# Editing an antibody against a bacterial glyoxalase-like protein

The starting design is an antibody Fv that sits against a helix of a bacterial glyoxalase-like domain-containing protein, and against the loop and strand that follow. All structures and binding outcomes here are computed, not measured.

Target: MPEPKTAKNRLHIDIRVPGHGGAEERWARIKTEAERLVRAGGTVVEEVDRHHVVMADPEGNEFCVGAAPAS

Starting design: VH: QVKLQQSGAEFVKAGASVKLSCKTSGYPISKQLLHWVKQSPGQGLEWIGEILEALNSINYNQKFKGKATLTVDKSSSTAYMHLNSLTSEDSAVYYCTSWQGPNASWGQGTTVTVSS VL: DIELTQSPLSLPVSLGDQASISCTSSQSLLDFHGKNLLHWYLQKPGQSPKLLIYTVSNRASGVPDRFSGSGSGTDFTLKISRVEAADLGIYFCSQDLIPPFTFGGGTKLEIK

A model of the two together, with the target as the first chain:
Amino acid sequence: MPEPKTAKNRLHIDIRVPGHGGAEERWARIKTEAERLVRAGGTVVEEVDRHHVVMADPEGNEFCVGAAPAS
Amino acid sequence: QVKLQQSGAEFVKAGASVKLSCKTSGYPISKQLLHWVKQSPGQGLEWIGEILEALNSINYNQKFKGKATLTVDKSSSTAYMHLNSLTSEDSAVYYCTSWQGPNASWGQGTTVTVSS
Amino acid sequence: DIELTQSPLSLPVSLGDQASISCTSSQSLLDFHGKNLLHWYLQKPGQSPKLLIYTVSNRASGVPDRFSGSGSGTDFTLKISRVEAADLGIYFCSQDLIPPFTFGGGTKLEIK
Repeated sequence: MPEPKTAKNRLHIDIRVPGHGGAEERWARIKTEAERLVRAGGTVVEEVDRHHVVMADPEGNEFCVGAAPAS
Repeated sequence: QVKLQQSGAEFVKAGASVKLSCKTSGYPISKQLLHWVKQSPGQGLEWIGEILEALNSINYNQKFKGKATLTVDKSSSTAYMHLNSLTSEDSAVYYCTSWQGPNASWGQGTTVTVSS
Repeated sequence: DIELTQSPLSLPVSLGDQASISCTSSQSLLDFHGKNLLHWYLQKPGQSPKLLIYTVSNRASGVPDRFSGSGSGTDFTLKISRVEAADLGIYFCSQDLIPPFTFGGGTKLEIK
């Protein structure tokens, strides 16, 4: 979902995939979750620098899939 | 409304290779998560793998690694599955299918018959 | 691999009967969002499989309400309240939680 406030926007990750490892392992988990969301009816809007995936739900509402904060 | 049109039946000799095609319409192929499924007489349905061009993602069932190779050609809106080193055990109907929530589309299937 | 076991393998019915088909998974199909990723397909003679029910209980587009699904975890059921001729064929359950994605062995719904 987009940021509802009118203040300066920051990157907003709506779905945070947990796990450990480096950038490649994190990207693999993000792709796996995005694929699961496609099977559930979502669509891929945009892949951003192997950091997150912008998705849309069946109603067209956009959201981001990325990694959970690092441990 | 995704439509999947598969190539015609294949009659091939053991040891040969075959490349099956799945032409899509109604939605950009790059954004479709396409699966391939094998149906053997008496063995039911087996998932071969999936491909999503938008994320440069290909996942295989380990049973089919080395047997099957999945690709997508965006310019022709066509997905391909290449099967190598065919044996009689590869004789089956092969489906391409797009799974997306309440909307699952299946191709009509391609029959592959492998002769010894 | 997740094994899906269907019961019965053959289900003879009369038109108008209620039918019930079981699918048991070798492990839980619950994902981290709290959804059970279990689906049902019907394959009529000479046709490709067609999605009936997704995520346990949601009917696919155009599927009549006499089809219903239930269950959670490892045990799932498909029910048909009044069997019609168009319902005859082979029913498969499937899972897409853990690759390789797998299918049940099928249940043939046929006339007595």

Numbering is sequential along each chain. Target R39 lies among heavy-chain L33 and W99 and light-chain F101, forming salt bridges with heavy-chain E50 and light-chain D96. CDR-H2 covers target V44 and hydrogen-bonds to target E35. Each mutant is compared with the reference, the best design so far.

## Heavy-chain L to R at position 52, light-chain F to Q at position 101

What happens when two hydrophobic residues turn polar? The mutant comes out far behind in the prediction, with no reliable pose. Heavy-chain L52 only grazes target E35 and V44, while light-chain F101 rests against target R39. Either edit could be responsible.

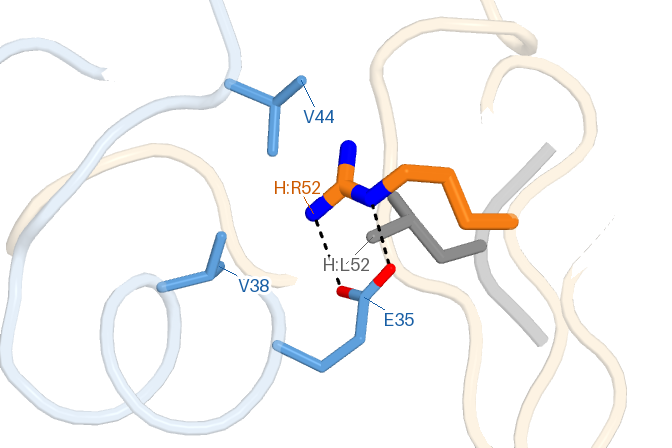
Heavy-chain L to R at position 52 near target E35, V38 and V44, with old side chains gray, new ones orange and target residues blue. Only one of the repeated predictions is pictured each time, with dashes for its possible hydrogen bonds; some don't hold up in repeat predictions, and the text doesn't count them.

## Heavy-chain W to F at position 99, light-chain D to A at position 96

How do smaller residues fare around target R39? The prediction is about level. Heavy-chain F99 touches target V38 as well as R39. Light-chain A96 keeps touching R39 but loses the salt bridge and backbone hydrogen bond. New contacts with target V44 and V45 may compensate.

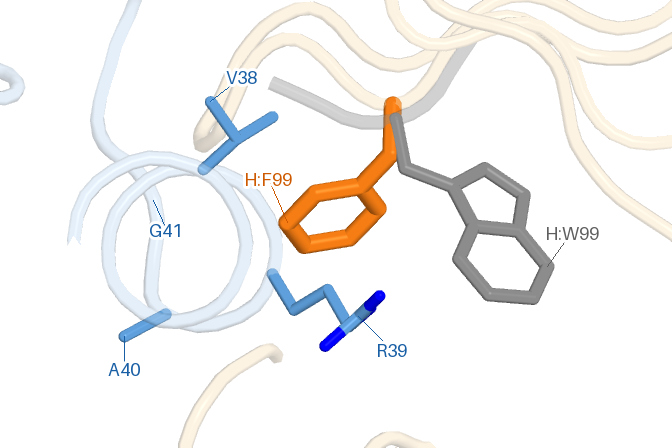
Heavy-chain W to F at position 99 near target V38 and R39, with the old binder overlaid on the new pose.

## Light-chain D to R at position 96 and F to Y at position 101

What about a charge reversal and an added hydroxyl in CDR-L3? This mutant is far less likely to bind, by the model, and finds no dependable pose. Both original residues contact target R39. Replacing its acidic partner with another arginine plausibly causes repulsion, although the tyrosine may contribute.

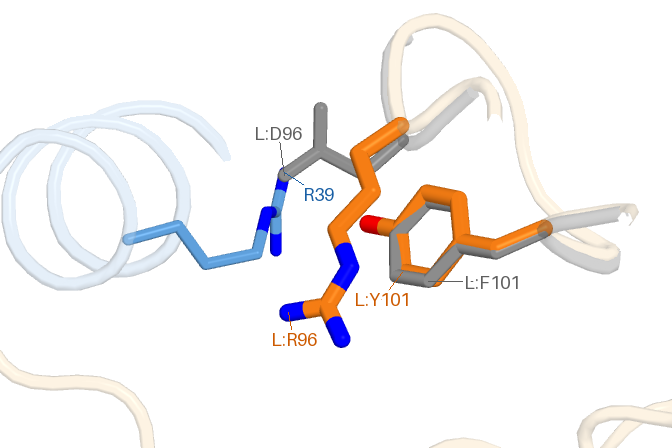
Light-chain D to R at position 96 and F to Y at position 101 near target R39, overlaid on the earlier pose.

## Light-chain L to D at position 97

Does an acid change things at this CDR-L3 position? The mutant is about as likely to bind, by the model. It keeps the backbone hydrogen bond to target R36 and adds a salt bridge there. The cost of shedding water may offset that attraction.

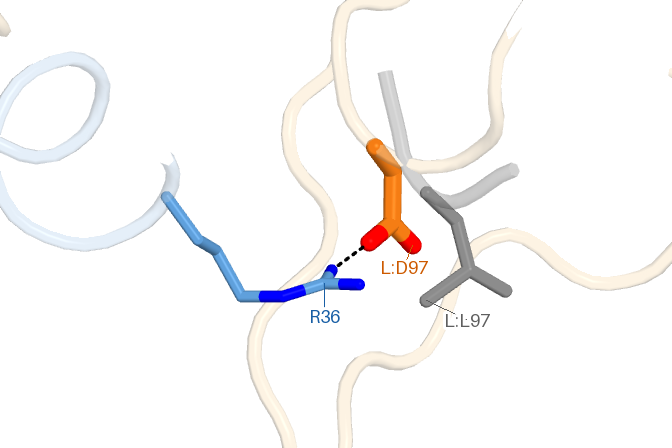
Light-chain L to D at position 97 beside target R36.

## Heavy-chain L to N at position 33, light-chain L to Y at position 37

What follows from replacing a leucine in each chain's first CDR? The pair falls far behind in the prediction, and the pose shifts. Heavy-chain L33 touches target E35, V38 and R39, whereas the asparagine reaches only V38, hydrogen-bonding to its backbone. Light-chain Y37 largely loses the leucine's contact with target R36. Neither edit can be singled out.

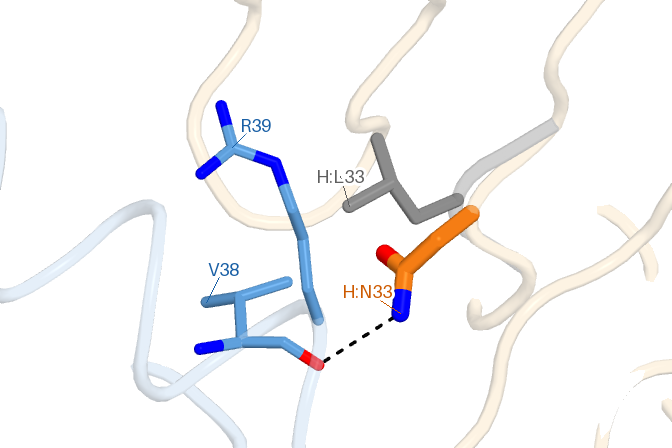
Heavy-chain L to N at position 33 near target V38 and R39, with the old binder overlaid on the new pose.

## Heavy-chain W to Q at position 99

How does a polar chain compare with this CDR-H3 ring? The prediction hardly moves. Glutamine still lies against target R39, though light-chain hydrogen bonds to target E33 and R39 disappear. The ring appears dispensable.

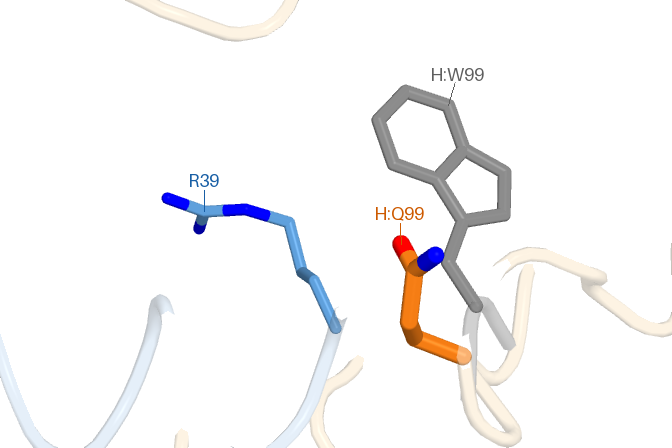
Heavy-chain W to Q at position 99 beside target R39.

## Heavy-chain S to E at position 57

What does a negative charge do here in CDR-H2? It makes the mutant much less likely to bind, by the model. Serine hydrogen-bonds to target E35. Glutamate gains a salt bridge with target K31 but loses that bond and brings like charges together, which probably outweighs the gain.

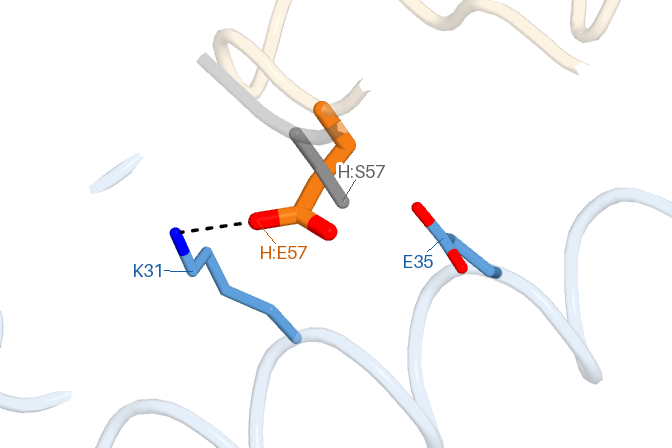
Heavy-chain S to E at position 57 near target K31 and E35.

## Heavy-chain L to W at position 55

How does a larger residue fare in this loop? It comes out far behind in the prediction, without a trustworthy pose. Leucine nestles among target K31, V44, E47 and V53, a space that may be too tight for tryptophan.

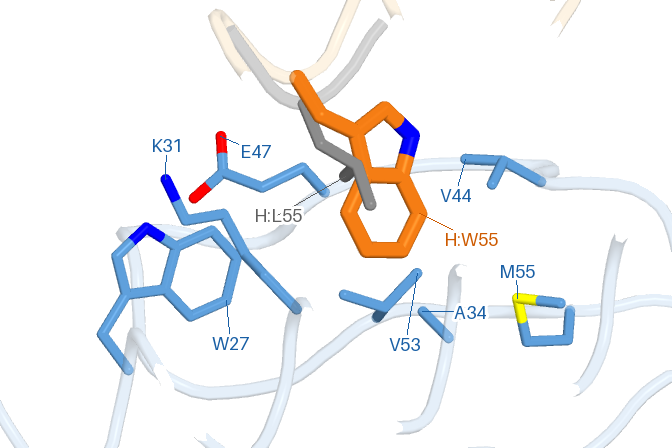
Heavy-chain L to W at position 55 near target K31, V44, E47 and V53, overlaid on the earlier pose.

## Heavy-chain L to E at position 33 and A to L at position 54

What results from pairing new charge with new bulk? The mutant is far less likely to bind, by the model, and no convincing pose emerges. The acid replaces a leucine touching target E35 and might be repelled. The new leucine replaces an alanine against target V44, and its share is unknown.

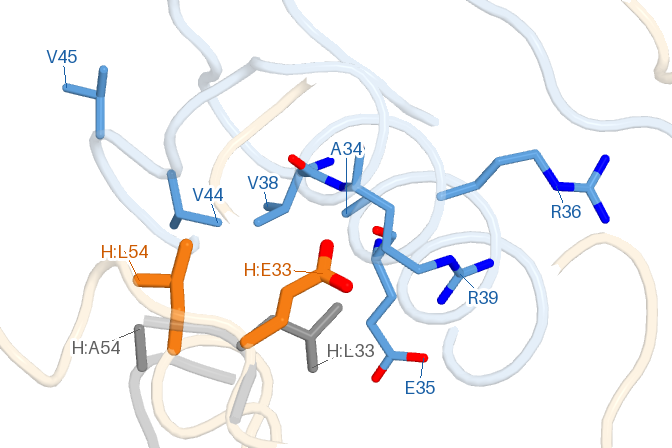
Heavy-chain L to E at position 33 and A to L at position 54 near target E35, V38, R39 and V44, overlaid on the earlier pose.

## Heavy-chain L to M at position 55

And a flexible residue of similar size? Methionine lands far behind in the prediction. It keeps all of leucine's partners and adds target A34, so the contacts do not explain the drop. With tryptophan also losing ground, leucine's particular shape may matter.

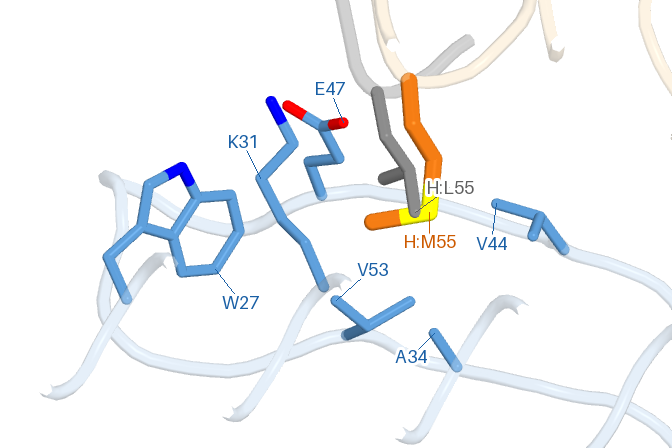
Heavy-chain L to M at position 55 among target K31, A34, V44, E47 and V53.

## Heavy-chain G to L at position 101

What if this CDR-H3 glycine gains a side chain? The mutant comes out ahead in the prediction and becomes the reference. The hydrogen bond between this residue's backbone and that of target R39 survives, while leucine adds packing against target R39 and A40. Covering more nonpolar surface probably helps.

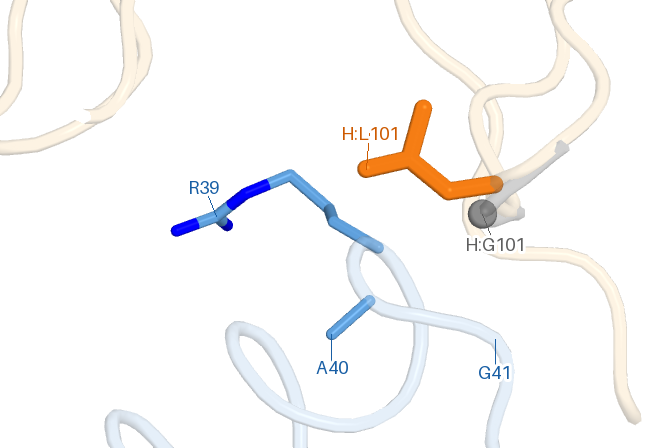
Heavy-chain G to L at position 101 near target R39, A40 and G41.

## Heavy-chain L to F at position 52 and A to I at position 54

How do two larger hydrophobic residues fare in CDR-H2? Together they make the mutant more likely to bind, by the model, and both join heavy-chain L101 in the reference. Phenylalanine presses against target E35, V38 and V44, where leucine made only glancing contact, and isoleucine keeps alanine's contact with V44. Fuller packing may outweigh the lost salt bridge from heavy-chain E50 to target R39, but neither edit is tested alone.

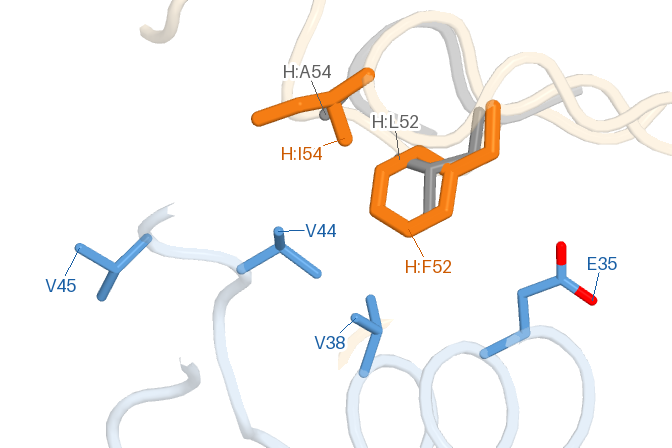
Heavy-chain L to F at position 52 and A to I at position 54 near target E35, V38, V44 and V45.

## Light-chain F to G at position 101

What happens without this CDR-L3 side chain? The mutant comes out behind in the prediction. Glycine loses the ring's contact with target R39, and heavy-chain Q100 lets go of target G41 and G42. Other contacts with R39 form but apparently cannot make up the difference.

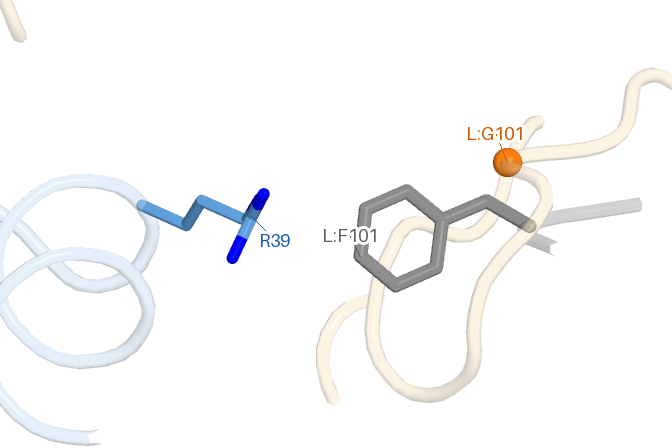
Light-chain F to G at position 101 beside target R39.

## Heavy-chain L to Q at position 33 and N to E at position 103

What do a CDR-H1 amide and a CDR-H3 acid bring? The mutant roughly ties in the prediction, so the reference stands. Glutamine trades leucine's contact with target V38 for hydrogen bonds to target R39 and the backbone of E35, suggesting that some polar residues fit here. Heavy-chain position 103 makes no lasting target contact either way.

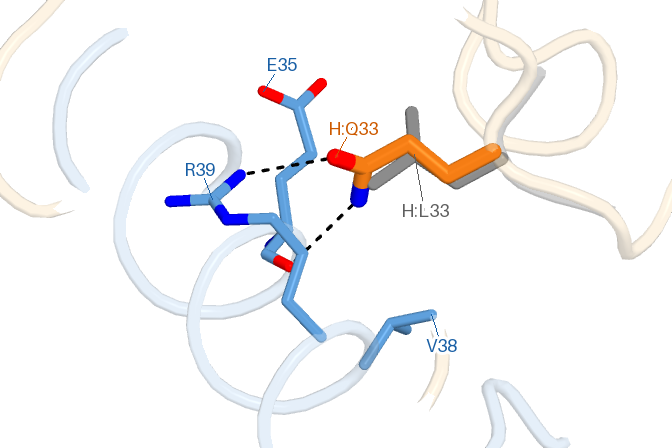
Heavy-chain L to Q at position 33 near target E35, V38 and R39.

## Heavy-chain L to V at position 101

Does side-chain length matter here? Valine is about as likely to bind, by the model, and is not carried forward. Like leucine, it touches target A40 and holds the backbone hydrogen bond to target R39, so a shorter hydrophobic residue seems sufficient.

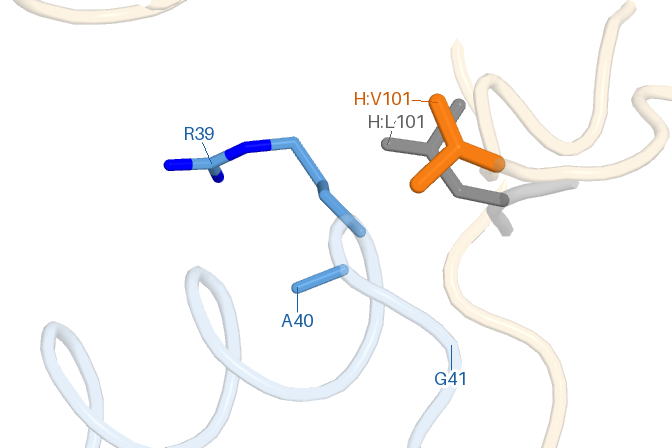
Heavy-chain L to V at position 101 near target R39, A40 and G41.

## What this target wants from a binder

The best design carries three heavy-chain edits: L to F at position 52, A to I at position 54 and G to L at position 101. It comes out far ahead of the start in the prediction, with a confidently modelled interface.

Final design: VH: QVKLQQSGAEFVKAGASVKLSCKTSGYPISKQLLHWVKQSPGQGLEWIGEIFEILNSINYNQKFKGKATLTVDKSSSTAYMHLNSLTSEDSAVYYCTSWQLPNASWGQGTTVTVSS VL: DIELTQSPLSLPVSLGDQASISCTSSQSLLDFHGKNLLHWYLQKPGQSPKLLIYTVSNRASGVPDRFSGSGSGTDFTLKISRVEAADLGIYFCSQDLIPPFTFGGGTKLEIK

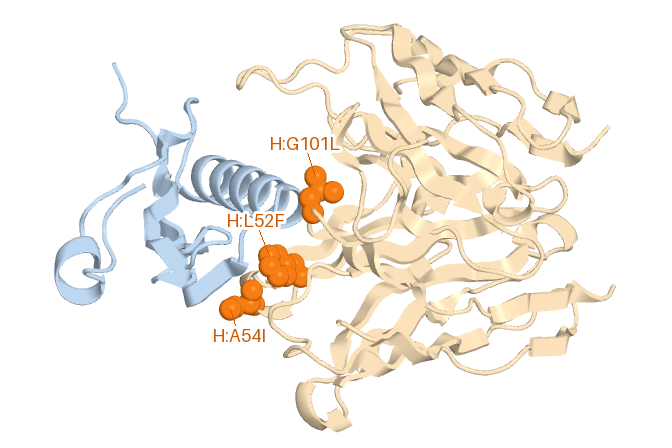
The final complex, with the target pale blue, the binder pale orange and the changed side chains as orange spheres.

The predictions favor hydrophobic cover for target V38, A40 and V44: heavy-chain F52 and I54 as a pair, and leucine or valine at heavy-chain position 101. They favor keeping heavy-chain L55 against target V53, light-chain F101 against target R39, and the small, neutral heavy-chain S57 bonded to target E35. Heavy-chain position 99 is more forgiving, and an extra salt bridge to target R36 brings no clear predicted gain.

They disfavor tryptophan or methionine at heavy-chain position 55, glutamate at heavy-chain position 57 and glycine at light-chain position 101. Paired edits also suggest avoiding arginine at heavy-chain position 52 or light-chain position 96, and asparagine or glutamate at heavy-chain position 33.